The target is the hydrogenase maturation factor HypA from Bacteria; the sequence shown may be one domain of it.

Target sequence: MHEFSIADAIVRATQEVVQTNGGGKVNQIHLRIGELRQVVPDALLFAFDILKQDTPLSEASLQWETVPAQVRCKVCGNEYRPKDVFWECPSCGAMGAEVVAGEELEIVAITLMEGSDGD

Starting binder, a 65-residue minibinder: QPFPAEYEAESEEAFIAYHRAATALVRRGAPPGKARFRDEPRPYNYMLVRRDADGNLVFEFRQRL

A model of the two together, with the target as the first chain:
């Protein structure tokens, strides 16, 4: 369950930040997710909706930006966007590249709901 | 003595203490506060606490999952 493991990590990390910083009810969680992670959006949101119940995140929403894949040819150093399952360098034709971008899975911001006197 | 807007922590304990204090002050309307904990890459080595334009409390950092 790739997306369930991701959602669990999001919930745990967010709860730790909130607890360390005086508590509060979470509004939004902002992520950066690399294209090469192959996260299925509906599966991630489904898992998050299940795991956030009975936590300070119960009304929170996820938002993220997708980071495009970028690779560097190991032979000539050309950087390019892989367009399919082939990582053939468009400059020199060599196979074999290292990832420059597209493997990100990061929390970059958490916002808390404010203004409740009852809390 | 004004609370520092930026702080370089020398220990994890100092990093956490700054963020708790800065968060409490920002909740009461103080300007943003930012701390960096050098040499500690995980889970995160800085955090900025501020309010956004809608008044929501915001924690900005970078934590790899």
């Amino acid at each position: 369950m790739h997306e369930f493991s991701i959602a669990d990590a999001i919930v745990r990390a967010t709860q730790e930040v909130v607890q360390t910083n005086g508590g509060g009810k979470v509004n939004q969680i902002h992520l950066r997710i690399g294209e090469l992670r192959q996260v299925v959006p509906d599966a991630l949101l489904f898992a998050f909706d299940i795991l956030k119940q009975d936590t300070p995140l119960s009304e929170a929403s996820l938002q993220w930006e997708t980071v495009p894949a970028q690779v560097r040819c190991k032979v000539c150093g050309n950087e390019y966007r892989p367009k399919d399952v082939f990582w053939e360098c468009p400059s020199c034709g060599a196979m074999g590249a290292e990832v420059v971008a597209g493997e990100e899975l990061e929390i970059v911001a958490i916002t808390l709901m404010e203004g409740s006197d009852g809390d | 003595q004004p609370f520092p807007a930026e702080y370089e922590a020398e220990s994890e304990e100092a990093f956490i203490a700054y963020h708790r204090a800065a968060t409490a002050l920002v909740r009461r309307g103080a300007p943003p506060g930012k701390a960096r904990f050098r040499d500690e890459p995980r889970p995160y080595n800085y955090m900025l606490v501020r309010r956004d334009a809608d008044g929501n409390l915001v924690f900005e950092f970078r934590q790899r999952l």

Every structure and effect described here is computed, not measured: each outcome rests on how favorably a structure prediction model rated the interface.

The first step made V58P/L65I on the starting design, the first incumbent. V58P/L65I, compared with the incumbent, was predicted to reduce affinity for the target by a wide margin, so the starting design stayed in place. In it, the binder's V58, on strand 4, lay against the target's T111. L65, at the chain's end, nestled among the target's A9, I10, L105 and I107 and paired with L105 backbone to backbone. The variant's placement was too uncertain to read new contacts. Proline fits poorly within a strand, which may have contributed, but the two substitutions were not separated.

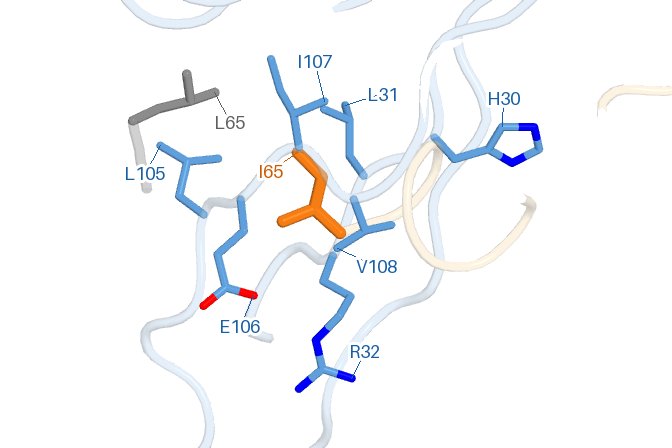
Close-up of L65I, laid onto the earlier design's pose, with the old side chain in gray, the new one in orange and the target's H30, L31, R32, L105, E106, I107 and V108 in blue. In every panel, a dashed line is a polar contact in that particular model; the text goes by what most predictions agree on, which may be fewer bonds.

The next step tested N56D, also on strand 4. With the binder carrying N56D, its engagement with the target was predicted to be preserved, and the incumbent was kept. N56 had only grazed the target's N27, T111, L112 and E114. D56 hydrogen-bonded to N27 and rested against L112. Those contacts might have been expected to help; perhaps the new negative charge, placed in a neighborhood that includes the acidic E114, offset them.

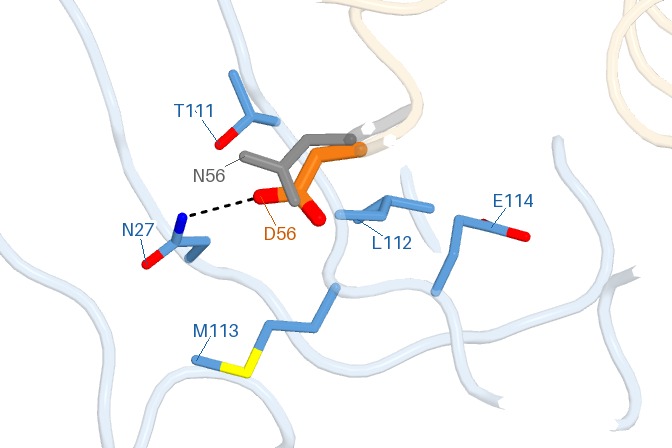
Close-up of N56D with the target's N27, T111, L112, M113 and E114.

L57W/F61Y followed. For this variant, binding to the target was predicted to deteriorate severely, and the incumbent remained. L57 had touched the target's L112 and paired with it through the backbone. F61 had filled a nonpolar patch of V17, I107 and I110 while pairing with V108. No reliable contacts could be assigned to W57 or Y61. Tyrosine keeps the aromatic ring but adds a polar hydroxyl, a likely poor match for that patch; the pair leaves W57's share unknown.

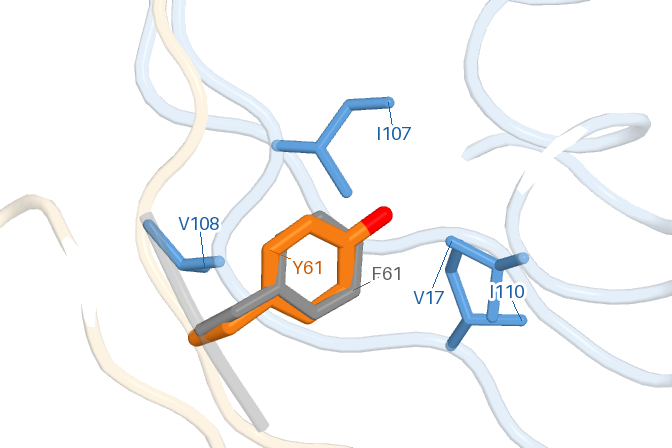
Close-up of F61Y with the target's V17, I107, V108 and I110.

Attention then moved to helix 1 of the binder, with R20L/R27Y. Relative to the incumbent, this pair was predicted to disfavor complex formation strongly, and it was not carried forward. The side chains of R20 and R27 had hydrogen-bonded to the target's backbone at T20 and G23, respectively. The variant had no dependable pose. Leucine cannot make a side-chain hydrogen bond, and both substitutions remove a positive charge, so lost polar anchoring is a reasonable inference, though not one that can be assigned to either position.

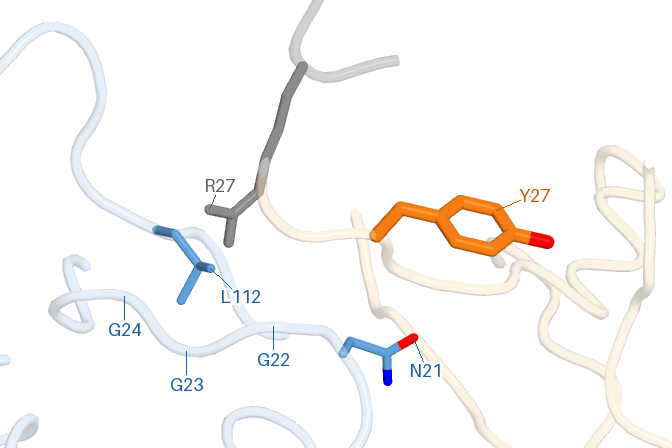
Close-up of R27Y, laid onto the earlier design's pose, with the target's N21, G22, G23, G24 and L112.

Next came Q63L alone. What Q63L produced, where the target is concerned, was predicted to be tighter binding, a plain gain, and it became the incumbent. Q63 had met the target through a backbone pairing with I107. L63 kept that pairing and added packing against A13, a nonpolar contact that plausibly suits leucine better than glutamine. Elsewhere, H19 came to rest on the target's N21, R20 hydrogen-bonded to N21 through its own backbone, and R27 settled against D117, while T23 lost its hydrogen bond to N21.

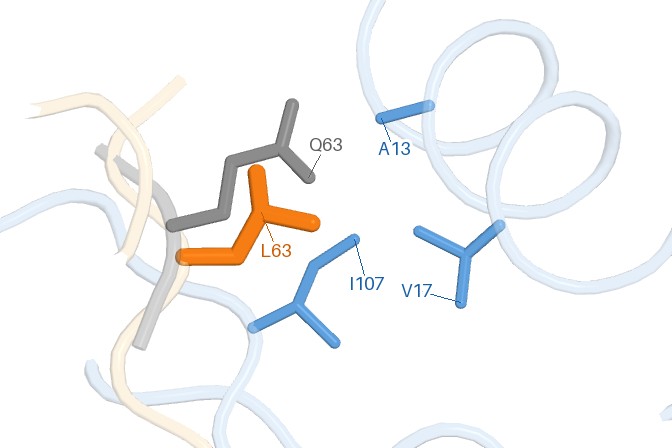
Close-up of Q63L with the target's A13, V17 and I107.

On this new incumbent, the following step tried G55Y/L57Q/L65Y. With these in place, the binder was predicted to underperform the incumbent by far, and Q63L alone was retained. G55 had only brushed the target's E114, whereas L57 and L65 held their earlier contacts with L112 and with the A9, I10, L105 and I107 pocket. The new arrangement could not be placed with confidence. Glutamine and tyrosine both bring polar groups to positions where leucine had met nonpolar residues, a possible cause that the combination cannot prove.

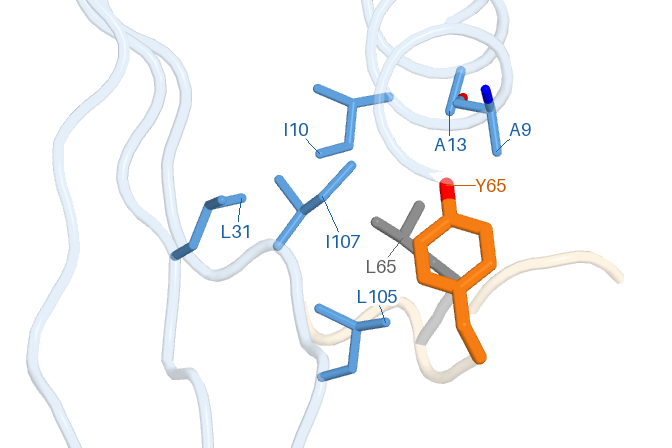
Close-up of L65Y with the target's A9, I10, A13, L31, L105 and I107.

P41T/L57I/F59L came next. Compared with the incumbent, this set was predicted to enhance affinity for the target plainly, and all three substitutions were carried forward. Residue 41 had no steady target contact before or after. I57 kept its backbone pairing with the target's L112 but not its packing there. L59 kept its pairing with I110 and its contact with N21, giving up F59's packing on V17, I110 and L112. R20's side chain gained a hydrogen bond to the backbone of Q19, T23 regained one to N21, and Y44 again lay against V17. Since direct packing shrank, the contacts do not clearly explain the gain, and no single substitution can claim it.

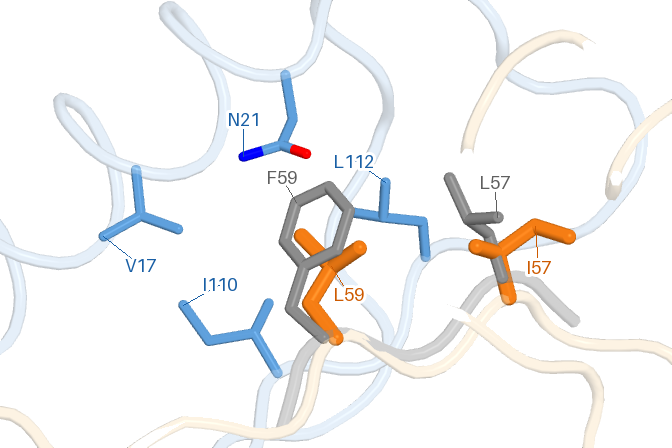
Close-up of F59L and L57I with the target's V17, N21, I110 and L112.

The next step combined H19T/E60F. With both substitutions, the binder's engagement with the target was predicted to be preserved, and the incumbent stayed. H19 had both hydrogen-bonded to and packed on the target's N21; T19 retained only the hydrogen bond. E60 had skimmed V108 and A109, and F60 packed on A109. R27 and N56 also gained side-chain hydrogen bonds to the backbone of S116 and E114. These additions did not register as an advantage, perhaps because the smaller threonine gave up packing in exchange.

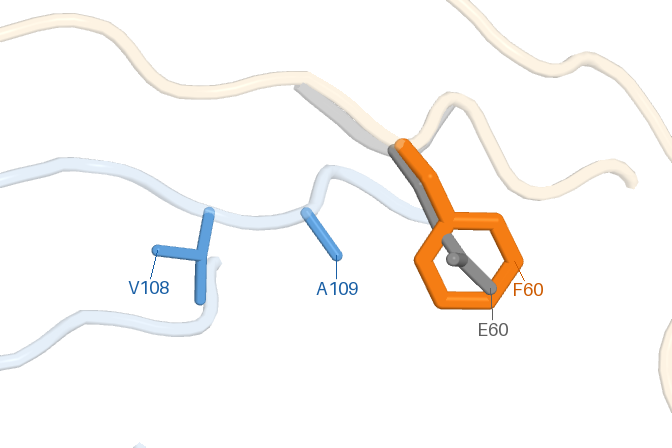
Close-up of E60F with the target's V108 and A109.

L65H was then tested by itself. For this variant, binding to the target was predicted to deteriorate sharply, and L65 was kept. The leucine had occupied the nonpolar pocket formed by the target's A9, I10, L105 and I107 and had paired with L105 through the backbone. H65 had no steady contact with the target at all. Histidine's polar ring is probably a poor substitute for a nonpolar side chain here, and in this case the effect belongs to position 65 alone.

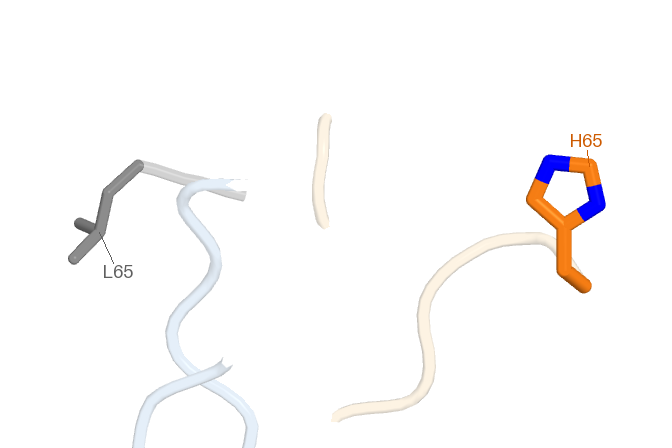
Close-up of L65H, with the old binder laid onto the new pose and no target residue close enough to be drawn.

Another single substitution, T23V, returned to helix 1. Relative to the incumbent, T23V was predicted to leave complex formation essentially unaffected, and T23 was retained. T23 had hydrogen-bonded to the target's N21; valine, with no polar group on its side chain, only grazed it. M47 moved onto N21 while L59 left it. The new methionine contact may have helped compensate for the missing hydrogen bond.

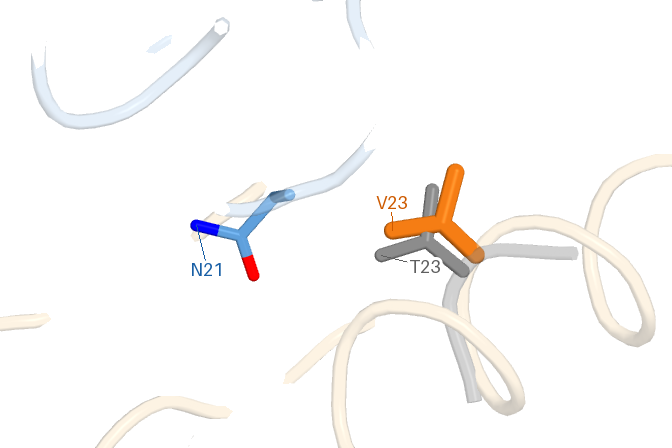
Close-up of T23V with the target's N21.

The next combination was R51Y/F61A/L65R. What it produced, where the target is concerned, was predicted to be much weaker binding, and the incumbent stood. R51, on strand 3, had formed a salt bridge with the target's E114; F61 had covered V17, I107, A109 and I110; L65 had filled its usual pocket. None of the replacements had a trustworthy placement. Alanine is far too small to cover what the phenylalanine had covered, which is one likely contributor among the three.

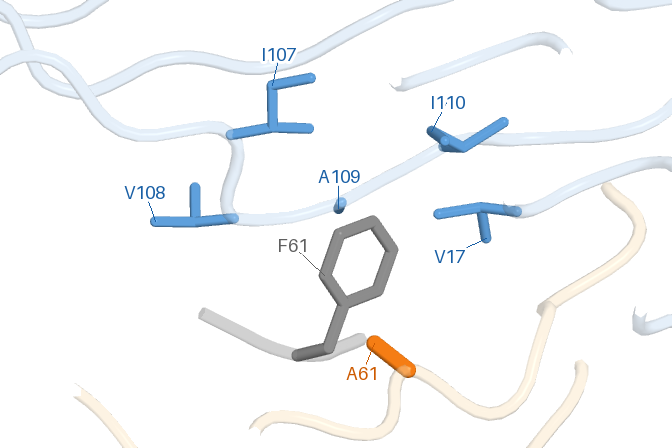
Close-up of F61A, laid onto the earlier design's pose, with the target's V17, I107, V108, A109 and I110.

L59I, a change of shape rather than of polarity, was tried alone. With L59I in place, the binder was predicted to underperform the incumbent by a large margin, so L59 stayed. Yet I59 kept the backbone pairing with the target's I110 and packed on V17, N21, I110 and L112, where L59 had packed on N21 only, and T23 also came to rest on N21. The contacts therefore do not explain the loss.

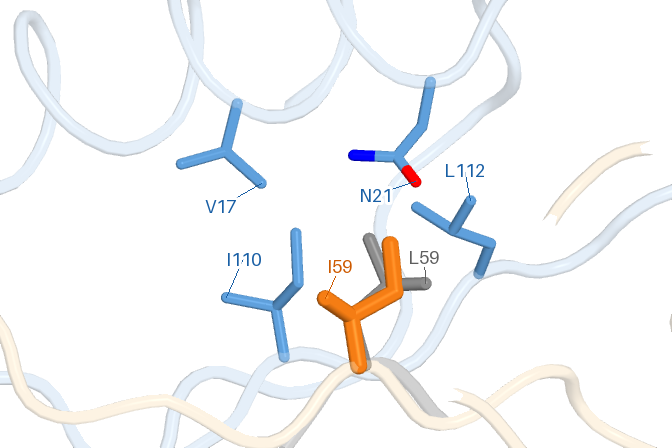
Close-up of L59I with the target's V17, N21, I110 and L112.

R51Y/E60R came next. This pair, compared with the incumbent, was predicted to reduce affinity for the target greatly, and it was set aside. R51 had bridged to the target's E114, and E60 had only skimmed V108 and A109. The variant's pose was not clear enough to describe. Tyrosine removes a positive charge facing an acidic residue, which may have mattered, but E60R was changed at the same time.

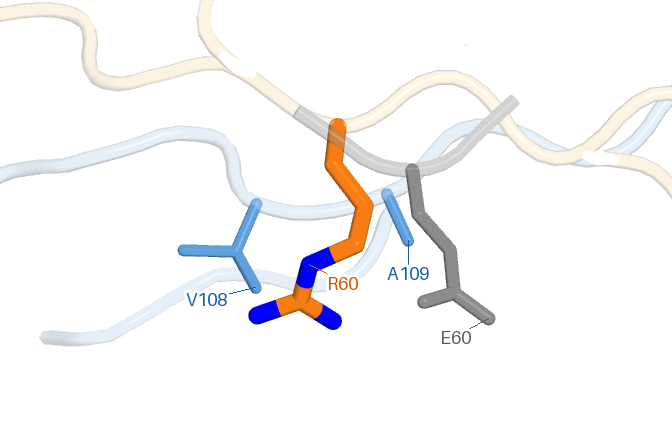
Close-up of E60R with the target's V108 and A109.

I57Y/F61I followed. With this pair, the binder's engagement with the target was predicted to be badly impaired, and the incumbent was kept. Y57 retained the backbone pairing with the target's L112 and gained packing on it. I61 kept its pairing with V108 and touched I107 and V108, but lost V17, A109 and I110. Nearby, L63 packed on I107 and R64 on E106, while R62 lost its salt bridge to E106. The smaller, non-aromatic isoleucine probably covered the patch less well than phenylalanine, though Y57 may share the blame.

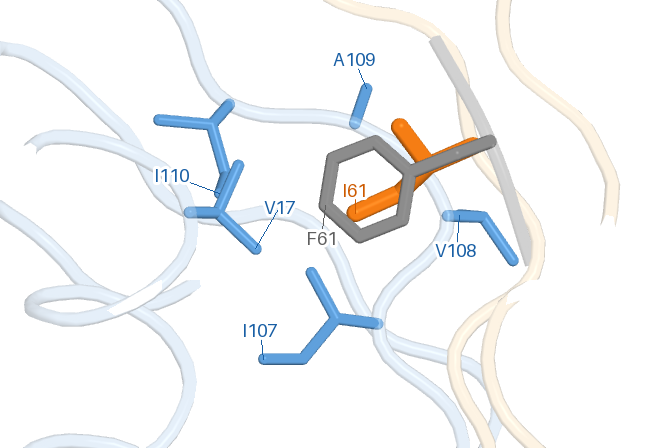
Close-up of F61I with the target's V17, I107, V108, A109 and I110.

H19T returned, now as H19T/R51K. For this variant, binding to the target was predicted to improve plainly, and both substitutions joined the incumbent. T19 again kept the hydrogen bond to the target's N21 without the packing. K51 preserved the positive charge but only grazed E114, where R51 had formed a salt bridge. The contacts listed thus became sparser, and they do not account for the gain or show which substitution supplied it.

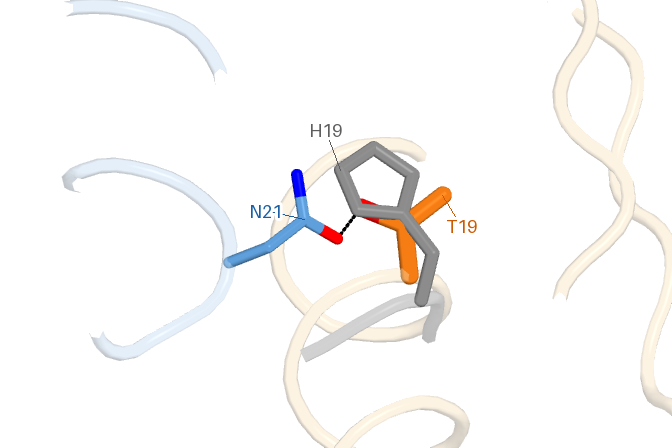
Close-up of H19T with the target's N21.

G55A/F61Y/L63P was then built on that design. Relative to the incumbent, this set was predicted to disfavor complex formation strongly, and it was rejected. A55, like G55, barely met the target's E114. Y61 kept V17, I107 and the pairing with V108 but lost A109 and I110. P63 had no steady contact, forfeiting both A13 and the backbone pairing with I107. L59 gained L112, while R20 lost G22, R62 its packing on E106, and L65 its contact with A9. Proline lacks a backbone N–H, which may have hindered pairing at 63, but the losses cannot be divided among the substitutions.

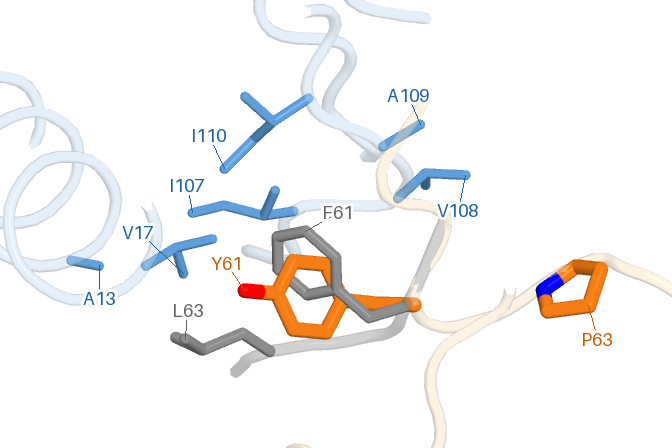
Close-up of F61Y and L63P with the target's A13, V17, I107, V108, A109 and I110.

The overall best design was therefore the one carrying H19T, P41T, R51K, L57I, F59L and Q63L, predicted to bind far better than the starting design.

Best design: QPFPAEYEAESEEAFIAYTRAATALVRRGAPPGKARFRDETRPYNYMLVRKDADGNIVLEFRLRL

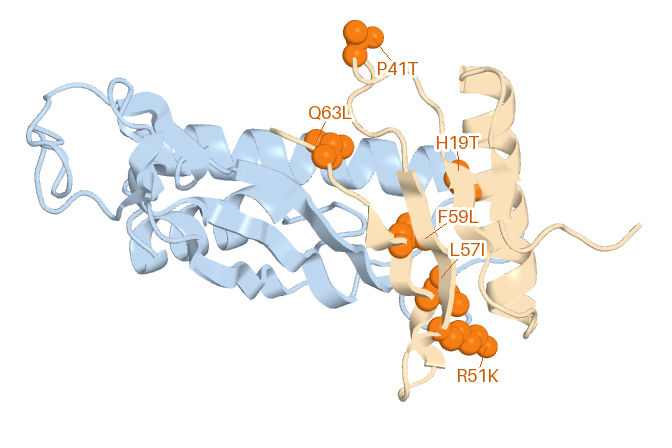
The whole final complex, with the target in pale blue, the binder in pale orange and the side chains that differ from the start as orange spheres.

For this target, the predictions favor a binder whose strand 4 pairs with the target's 105–112 strand and whose last residues stay nonpolar. Position 65 calls for leucine: histidine alone was costly, and isoleucine, tyrosine and arginine appeared only in failing combinations. Position 63 favors leucine over glutamine, while proline is best avoided, though it was tested only in company. Position 61 appears to need phenylalanine; tyrosine, alanine and isoleucine all accompanied large losses, never alone. At 59, leucine is favored and isoleucine is not, for reasons the contacts leave open. At 57, isoleucine belonged to a successful set, whereas tryptophan, glutamine and tyrosine did not.

On helix 1, arginines at 20 and 27 are worth keeping for their polar contacts with the target's 19–23 turn and D117, although they were only replaced together. Threonine at 19 is acceptable, and position 23 tolerates valine. At 51, a positive charge near E114 seems prudent: lysine was part of a gain, tyrosine only of losses. R62, never varied, forms a salt bridge with E106 and is sensibly left alone. The broader lesson is to match nonpolar surfaces with well-fitting nonpolar side chains, keep positive charge near acidic residues, and avoid proline in the pairing strand, remembering that added contacts did not always bring a predicted gain.